The target is a NUMOD4 domain-containing protein from the Terrabacteria group.

Target sequence: MIETVWKRIKGCEGQVFKQIRGGEFTYKVKGNSIELSRTNYSISKNTFKEALKYVPLENTVPVQHLPAPSYLFAILMDKRIRQNDW

Starting minibinder sequence: NDPGLRLNYPLLREARRTLAALQRQLASLEAQIDALAKEGTPAAKKRQVELYGEFNPVLDRLGEYEEMVDYVEAALQ

Predicted starting complex, target first:
Amino acid sequence: MIETVWKRIKGCEGQVFKQIRGGEFTYKVKGNSIELSRTNYSISKNTFKEALKYVPLENTVPVQHLPAPSYLFAILMDKRIRQNDW
Amino acid sequence: NDPGLRLNYPLLREARRTLAALQRQLASLEAQIDALAKEGTPAAKKRQVELYGEFNPVLDRLGEYEEMVDYVEAALQ
């Protein structure tokens, strides 16, 4: 599942995503990570792999043990990424 | 024509100081998390999870403050 999802994440490079609280961001693909347009923090492919164990997400609580839960939620629950698979 | 966006300069300066403080706090926490990741023991991994509990709210606040500063700066023309 991660390989298919990672291809989707890379395919949305530069597109706008919205956080739960309304903030907007984009990201750039940097190797096996994405770099957030806001904060400049990078989220690894492996972090997404771990987060996928908990989809679908209703909130960020199930992924609070991972870095950047609000961004993980915004990306993984976006229709361009989830594509009805969760 | 947004009068609420004509914030005086001291408020913008205060917001930028808060942003810088959040950036420093985030860098410190990230350095601690990176050191624990290199250690790699079960105890270090448990501590990493605990530090994410401090890291994640700071990351969220940083993103919010950056958005606010960008909005205000765009409106000050």

All structures here, and all gains, losses and ties, are computed rather than measured.

The first step is p.Leu62Val, in the binder's second helix, where leucine rests against the target's Thr39. It would seem that the change leaves predicted affinity higher. Valine keeps the same contact, so a smaller side chain apparently suffices, though the contacts do not explain the gain. This variant becomes the parent, the design on which further changes are made.

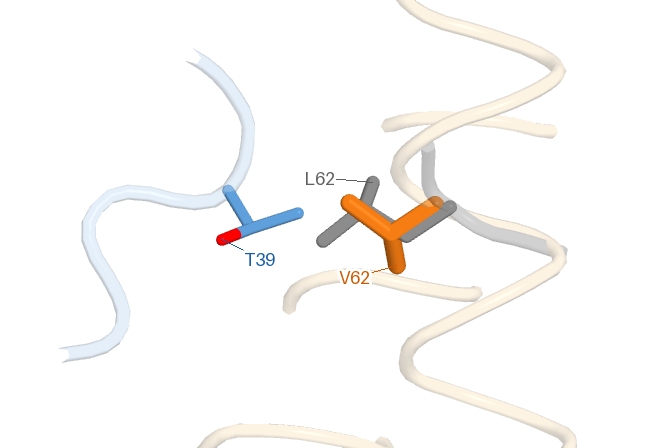
The p.Leu62Val change beside target Thr39, with the old side chain gray, the new one orange and the target blue. Here and below, any dashes link polar atoms that lie close in one sampled model; the text counts only contacts that most of the models share.

Next comes p.Leu26Gln + p.Glu66Gln. Leu26, in the first helix, has no stable target contact; Glu66, in the second, lies against target Arg38 and hydrogen-bonds to the backbone of target Thr39. The variant's affinity is estimated to be higher than the parent's, and both changes are kept.

Gln26 now bonds to the Thr39 backbone, while Gln66 retains only the Arg38 contact. The salt bridge to Arg38 passes from binder Asp70 to binder Glu67, which also bonds to the backbone of target Glu24. Recruiting the first helix may help, but neither change can be credited alone.

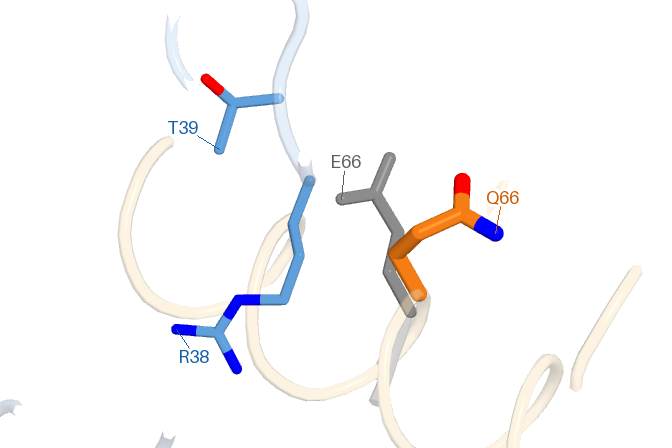
The p.Glu66Gln change with target Arg38 and Thr39.

Step three, p.Gln26Leu + p.Pro42Glu, replaces the glutamine bonded to target Thr39 and a second-helix proline with no lasting contact. Engineered into the parent, the pair is predicted to loosen binding, and it is dropped. Neither new residue engages the target. Leucine's side chain cannot hydrogen-bond, which is the likely cost, although Glu42 could contribute.

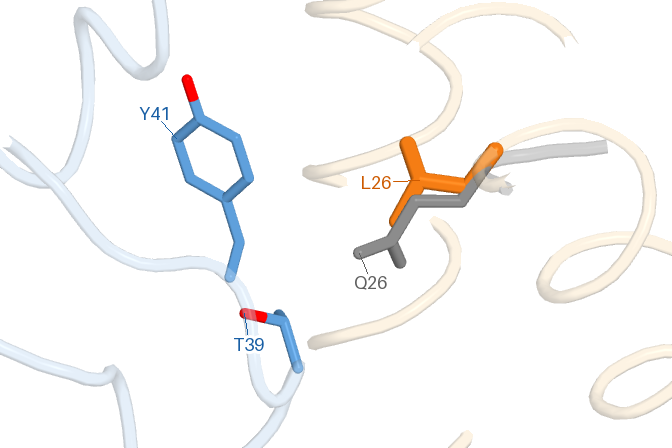
The p.Gln26Leu change with target Thr39 and Tyr41.

In p.Val49His + p.Asp60Tyr, both on the second helix, the outgoing valine touches target His65 and the aspartate hydrogen-bonds to target Ser70. Modelled affinity, with the parent as reference, decreases sharply, so the parent stays. The binder sits differently, with His49 lacking a steady partner and Tyr60 against target Lys7 and Arg8. Perhaps the original arrangement cannot accommodate one or both rings.

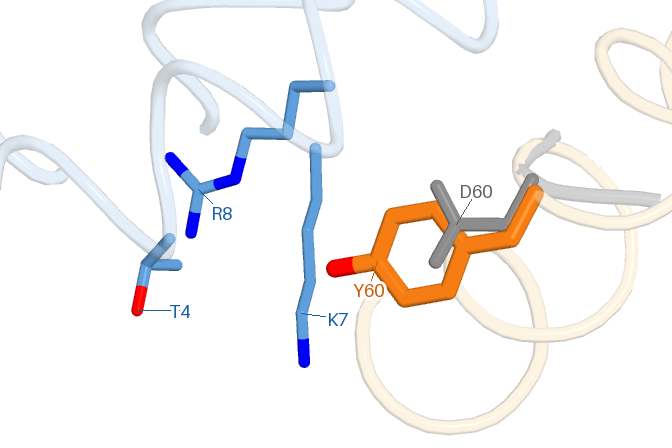
The p.Asp60Tyr change with target Thr4, Lys7 and Arg8, the parent superimposed on the variant's pose.

Step five, p.Val49Ile, alters only the valine that meets target His65. When you put it into the binder, predicted affinity holds. Isoleucine meets the same histidine, and its extra carbon seems to add nothing useful. The parent keeps valine.

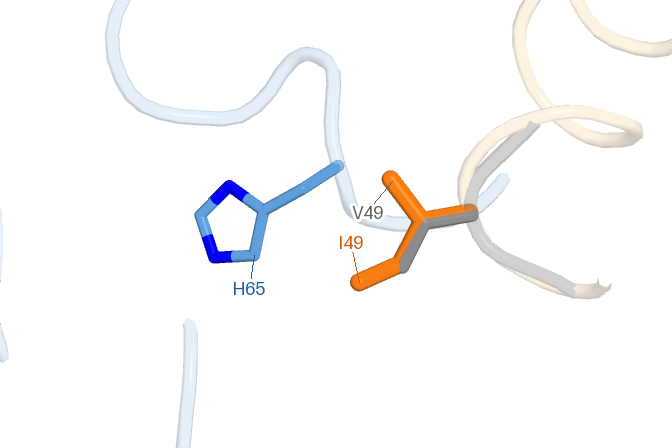
The p.Val49Ile change with target His65.

Step six is p.Asp2Phe + p.Glu67Asp. Asp2 lies in a binder loop without a regular partner, while Glu67 leans on target Arg38, forms a salt bridge with it and bonds to the target's Glu24 backbone. The computed verdict is beneficial, and both changes enter the parent.

Asp67 gives up the backbone bond but keeps both interactions with Arg38; Phe2 makes no stable contact. A shorter acid may hold the bridge with less flexibility to lose, but the contacts show no obvious gain, and the two effects cannot be separated.

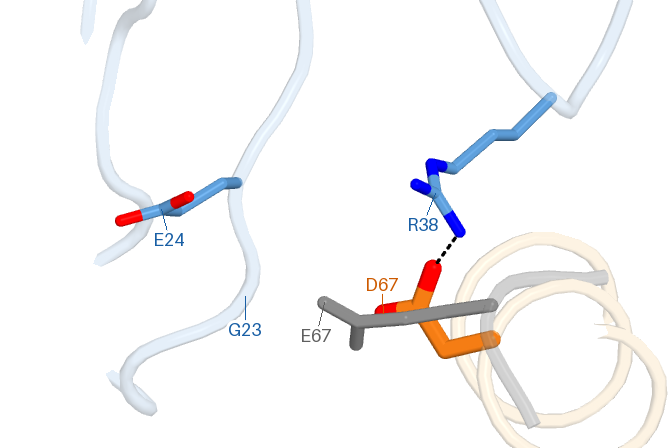
The p.Glu67Asp change with target Gly23, Glu24 and Arg38.

With p.Gln26Val + p.Phe55Met, the residues replaced are the amide bonded to target Thr39 and a second-helix ring lying against target Tyr41. The pair appears to leave predicted affinity lower and is not kept. Val26 only grazes Tyr41, while Met55 still rests on it. Binder Leu59 also loses target Tyr71, and binder Asp67 no longer packs against target Arg38. The missing hydrogen bond, the loss of aromatic packing or both could be responsible.

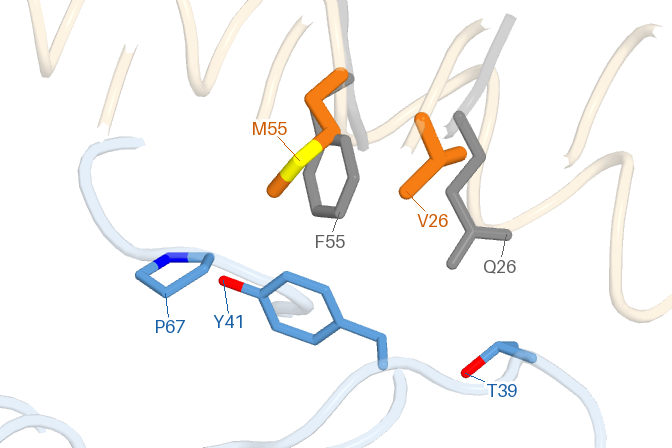
The p.Gln26Val + p.Phe55Met changes with target Thr39, Tyr41 and Pro67.

Step eight, p.Asn56Phe, moves to the middle of the second helix. The asparagine hydrogen-bonds to the backbone of target Leu66 and Ala68 and nestles against target Pro67 and Pro69. The variant's affinity is estimated to be far below the parent's, and it is set aside. No reliable bound arrangement emerges, so there are no new contacts to read. A loop's exposed backbone offers polar groups that an amide can pair with and a phenyl ring cannot, which probably explains the loss.

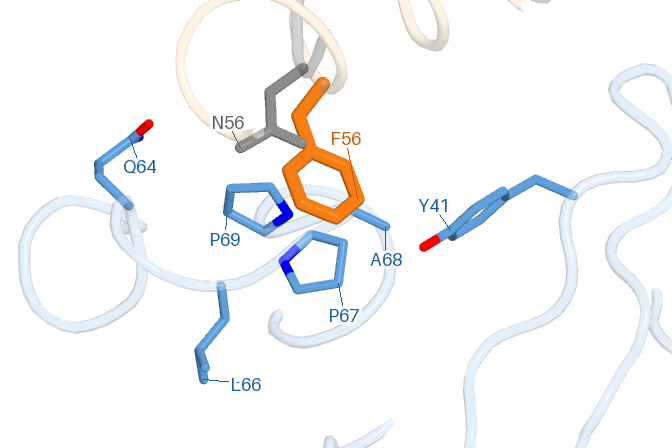
The p.Asn56Phe variant laid onto the parent's pose, with target Tyr41, Gln64 and Leu66 through Pro69.

Both changes in p.Glu14Arg + p.Glu30Gln fall on the first helix, where Glu14 has no consistent contact and Glu30 touches target Tyr41. Built into the parent, they are expected to preserve binding. Arg14 finds no partner and Gln30 still touches Tyr41, suggesting that this contact does not need a negative charge. Neither is carried forward.

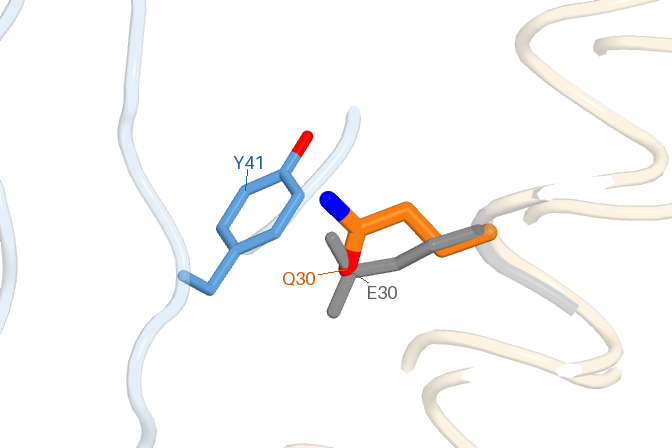
The p.Glu30Gln change with target Tyr41.

Step ten is p.Phe55Ile + p.Asp60Ala. Phe55 lies against target Tyr41, and in this parent Asp60 only brushes target Gln19, Ser70 and Tyr71. Relative to the parent, computed affinity decreases greatly, and the pair is discarded. Ile55 still reaches Tyr41, but Ala60 has no steady contact, and binder Leu59 and Gln66 lose target Tyr71 and Arg38, respectively. Shrinking both side chains may unsettle packing along the helix.

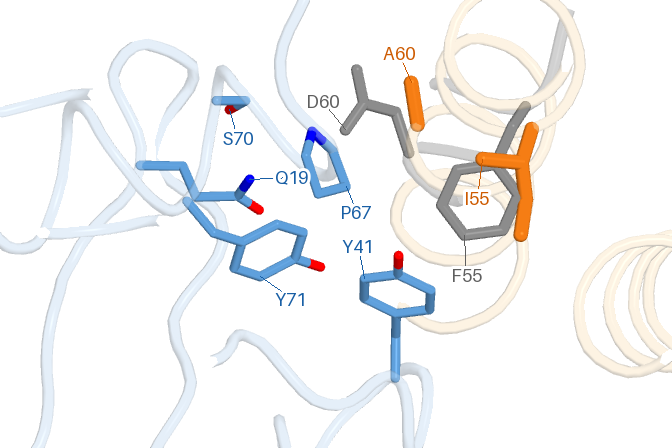
The p.Phe55Ile + p.Asp60Ala changes with target Gln19, Tyr41, Pro67, Ser70 and Tyr71.

In p.Gln26Met + p.Asp67Phe, the outgoing residues supply the bond to the target's Thr39 backbone and the salt bridge to its Arg38. When you make both changes, predicted affinity falls, so the parent stands. Met26 just skims Thr39, and Phe67 lies against Arg38 without pairing with its charge. Nonpolar contact seems a poor substitute for at least one of these polar interactions.

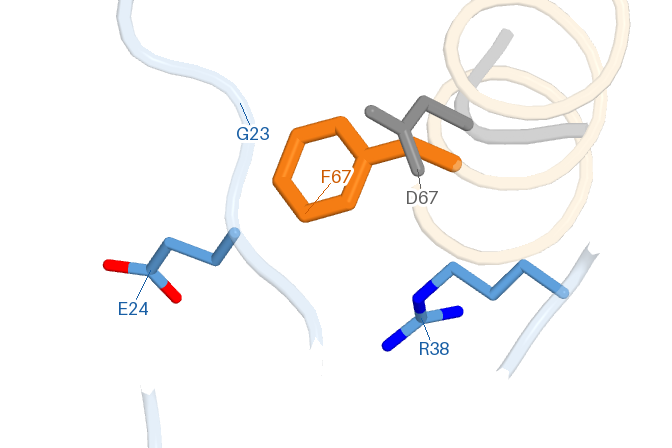
The p.Asp67Phe change with target Gly23, Glu24 and Arg38.

Step twelve, p.Asp60Glu, lengthens the acid that lightly touches target Gln19, Ser70 and Tyr71. The predicted effect is inconsequential, and aspartate stays. Glu60 does hydrogen-bond to Gln19 and Ser70, but the cost of ordering a longer side chain and stripping away its water may cancel the benefit.

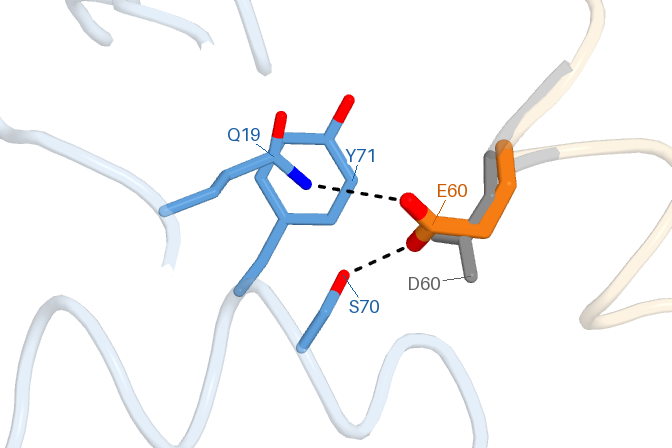
The p.Asp60Glu change with target Gln19, Ser70 and Tyr71.

Next, p.Asn56Ile puts a branched side chain in place of the amide bonded to target Leu66 and Ala68. This would seem to leave modelled affinity far lower, and it is not adopted. The binder cannot be placed with confidence. Isoleucine is much nearer asparagine's size than phenylalanine is, which points toward lost hydrogen bonds rather than bulk alone.

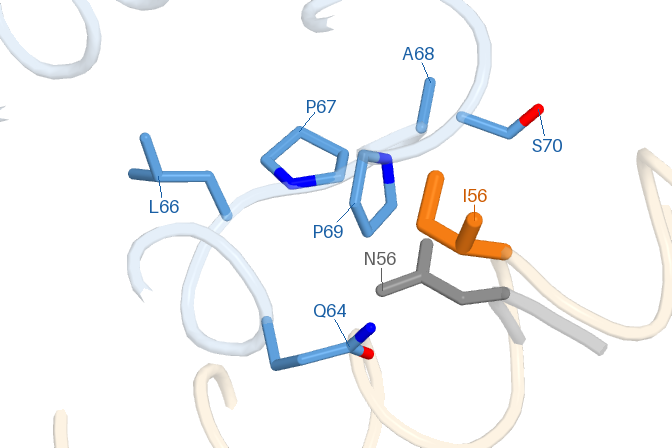
The p.Asn56Ile variant laid onto the parent's pose, with target Gln64 and Leu66 through Ser70.

Step fourteen is p.Leu59Phe + p.Asp70Glu, on the second helix. Leu59 sits among target Thr39, Tyr41, Ala68 and Tyr71, whereas Asp70 now has no stable partner. Estimated affinity is far lower than the parent's, and neither change is kept.

Phe59 has the same neighbors and Glu70 forms a salt bridge with target Arg38. Binder Tyr52 gains target His65, and binder Gln66 bonds to the Arg38 backbone. However, binder Gln26 and Val62 lose their hold on Thr39, and binder Asp67 its packing against Arg38. The larger ring may wedge the surfaces out of register, although it is not tested alone. Notice that new contacts need not mean a better design.

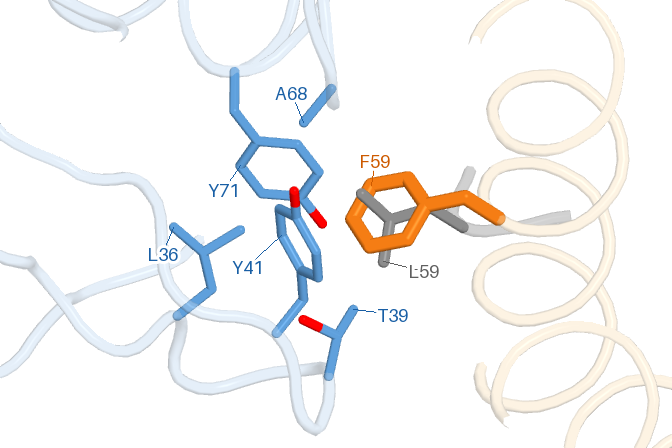
The p.Leu59Phe change with target Leu36, Thr39, Tyr41, Ala68 and Tyr71.

The pair p.Asp60His + p.Gln66Asp replaces the acid that skims target Gln19, Ser70 and Tyr71 and the amide resting on target Arg38. Introduced into the parent, it is predicted to loosen binding greatly and is dropped. His60 has no persistent contact; Asp66 still touches Arg38, but binder Asp67 stops packing there. Losing the acid at 60 may matter, as may crowding like charges at 66 and 67.

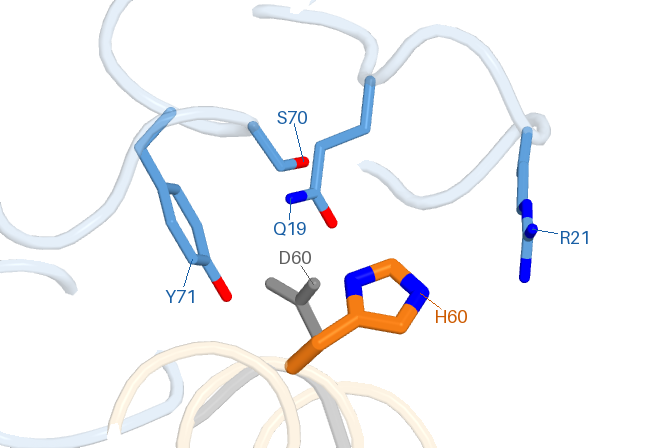
The p.Asp60His change with target Gln19, Arg21, Ser70 and Tyr71.

Step sixteen, p.Asn56Met, sets a flexible, unbranched side chain where asparagine bonds to the target's Leu66 and Ala68. Predicted affinity decreases steeply from that of the parent, which is retained. No trustworthy complex results, so flexibility apparently cannot make up for the missing amide.

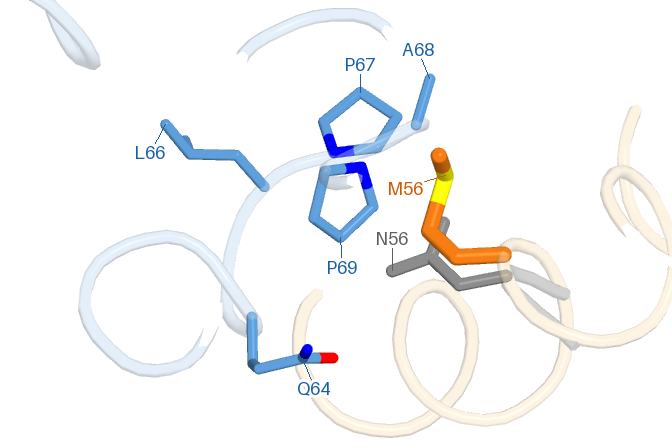
The p.Asn56Met variant laid onto the parent's pose, with target Gln64 and Leu66 through Pro69.

In p.Asn56Ile + p.Glu64Arg, the same asparagine changes along with a second-helix glutamate that grazes target Arg21. When you put both into the binder, expected affinity falls a long way, and the parent stays. The binder's placement is again uncertain. Since p.Asn56Ile produces a large loss alone, there is no need to invoke repulsion between binder Arg64 and target Arg21.

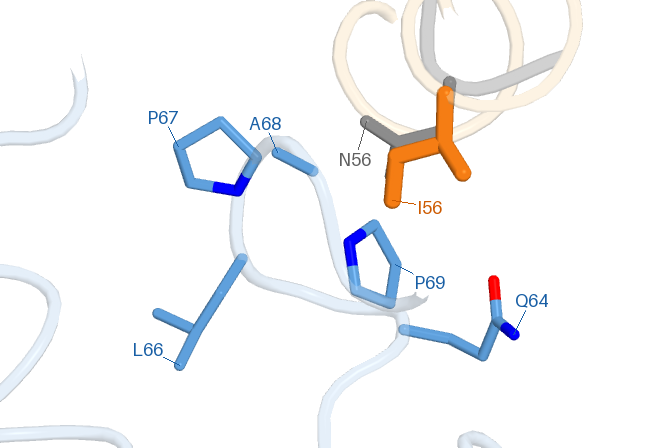
The p.Asn56Ile change with target Gln64 and Leu66 through Pro69, the variant laid onto the parent's pose.

The best design overall is the parent from step six, p.Asp2Phe + p.Leu26Gln + p.Leu62Val + p.Glu66Gln + p.Glu67Asp. It is predicted to bind far better than the starting design, with a confidently modelled interface.

Final sequence: NFPGLRLNYPLLREARRTLAALQRQQASLEAQIDALAKEGTPAAKKRQVELYGEFNPVLDRVGEYQDMVDYVEAALQ

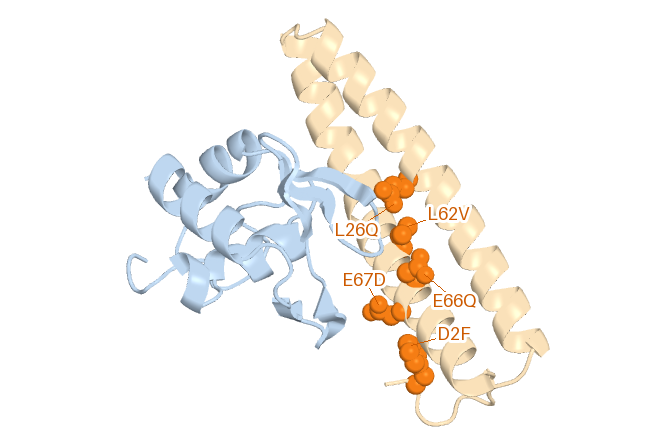
The final complex, with the target pale blue, the binder pale orange and side chains that differ from the start as orange spheres.

Against this target, the predictions most clearly favor asparagine at binder position 56, bonded to the backbone of target Leu66 and Ala68. Every nonpolar replacement tried fares far worse. Around it, the favored design packs binder Leu59 among target Thr39, Tyr41, Ala68 and Tyr71, Phe55 against target Tyr41, and the unvaried Tyr52 against target Leu66 and Pro67. Valine is preferred to leucine at binder position 62, while valine and isoleucine serve equally at 49.

On the polar side, the predictions favor binder Gln26 for the target's Thr39 backbone, binder Gln66 and Asp67 for its Arg38, and either acid at binder position 60. They argue against nonpolar residues at 26 or 67, a ring at 59, and giving up the ring at 55 or the acid at 60, though these cautions rest on paired changes and are less certain than the case for keeping Asn56.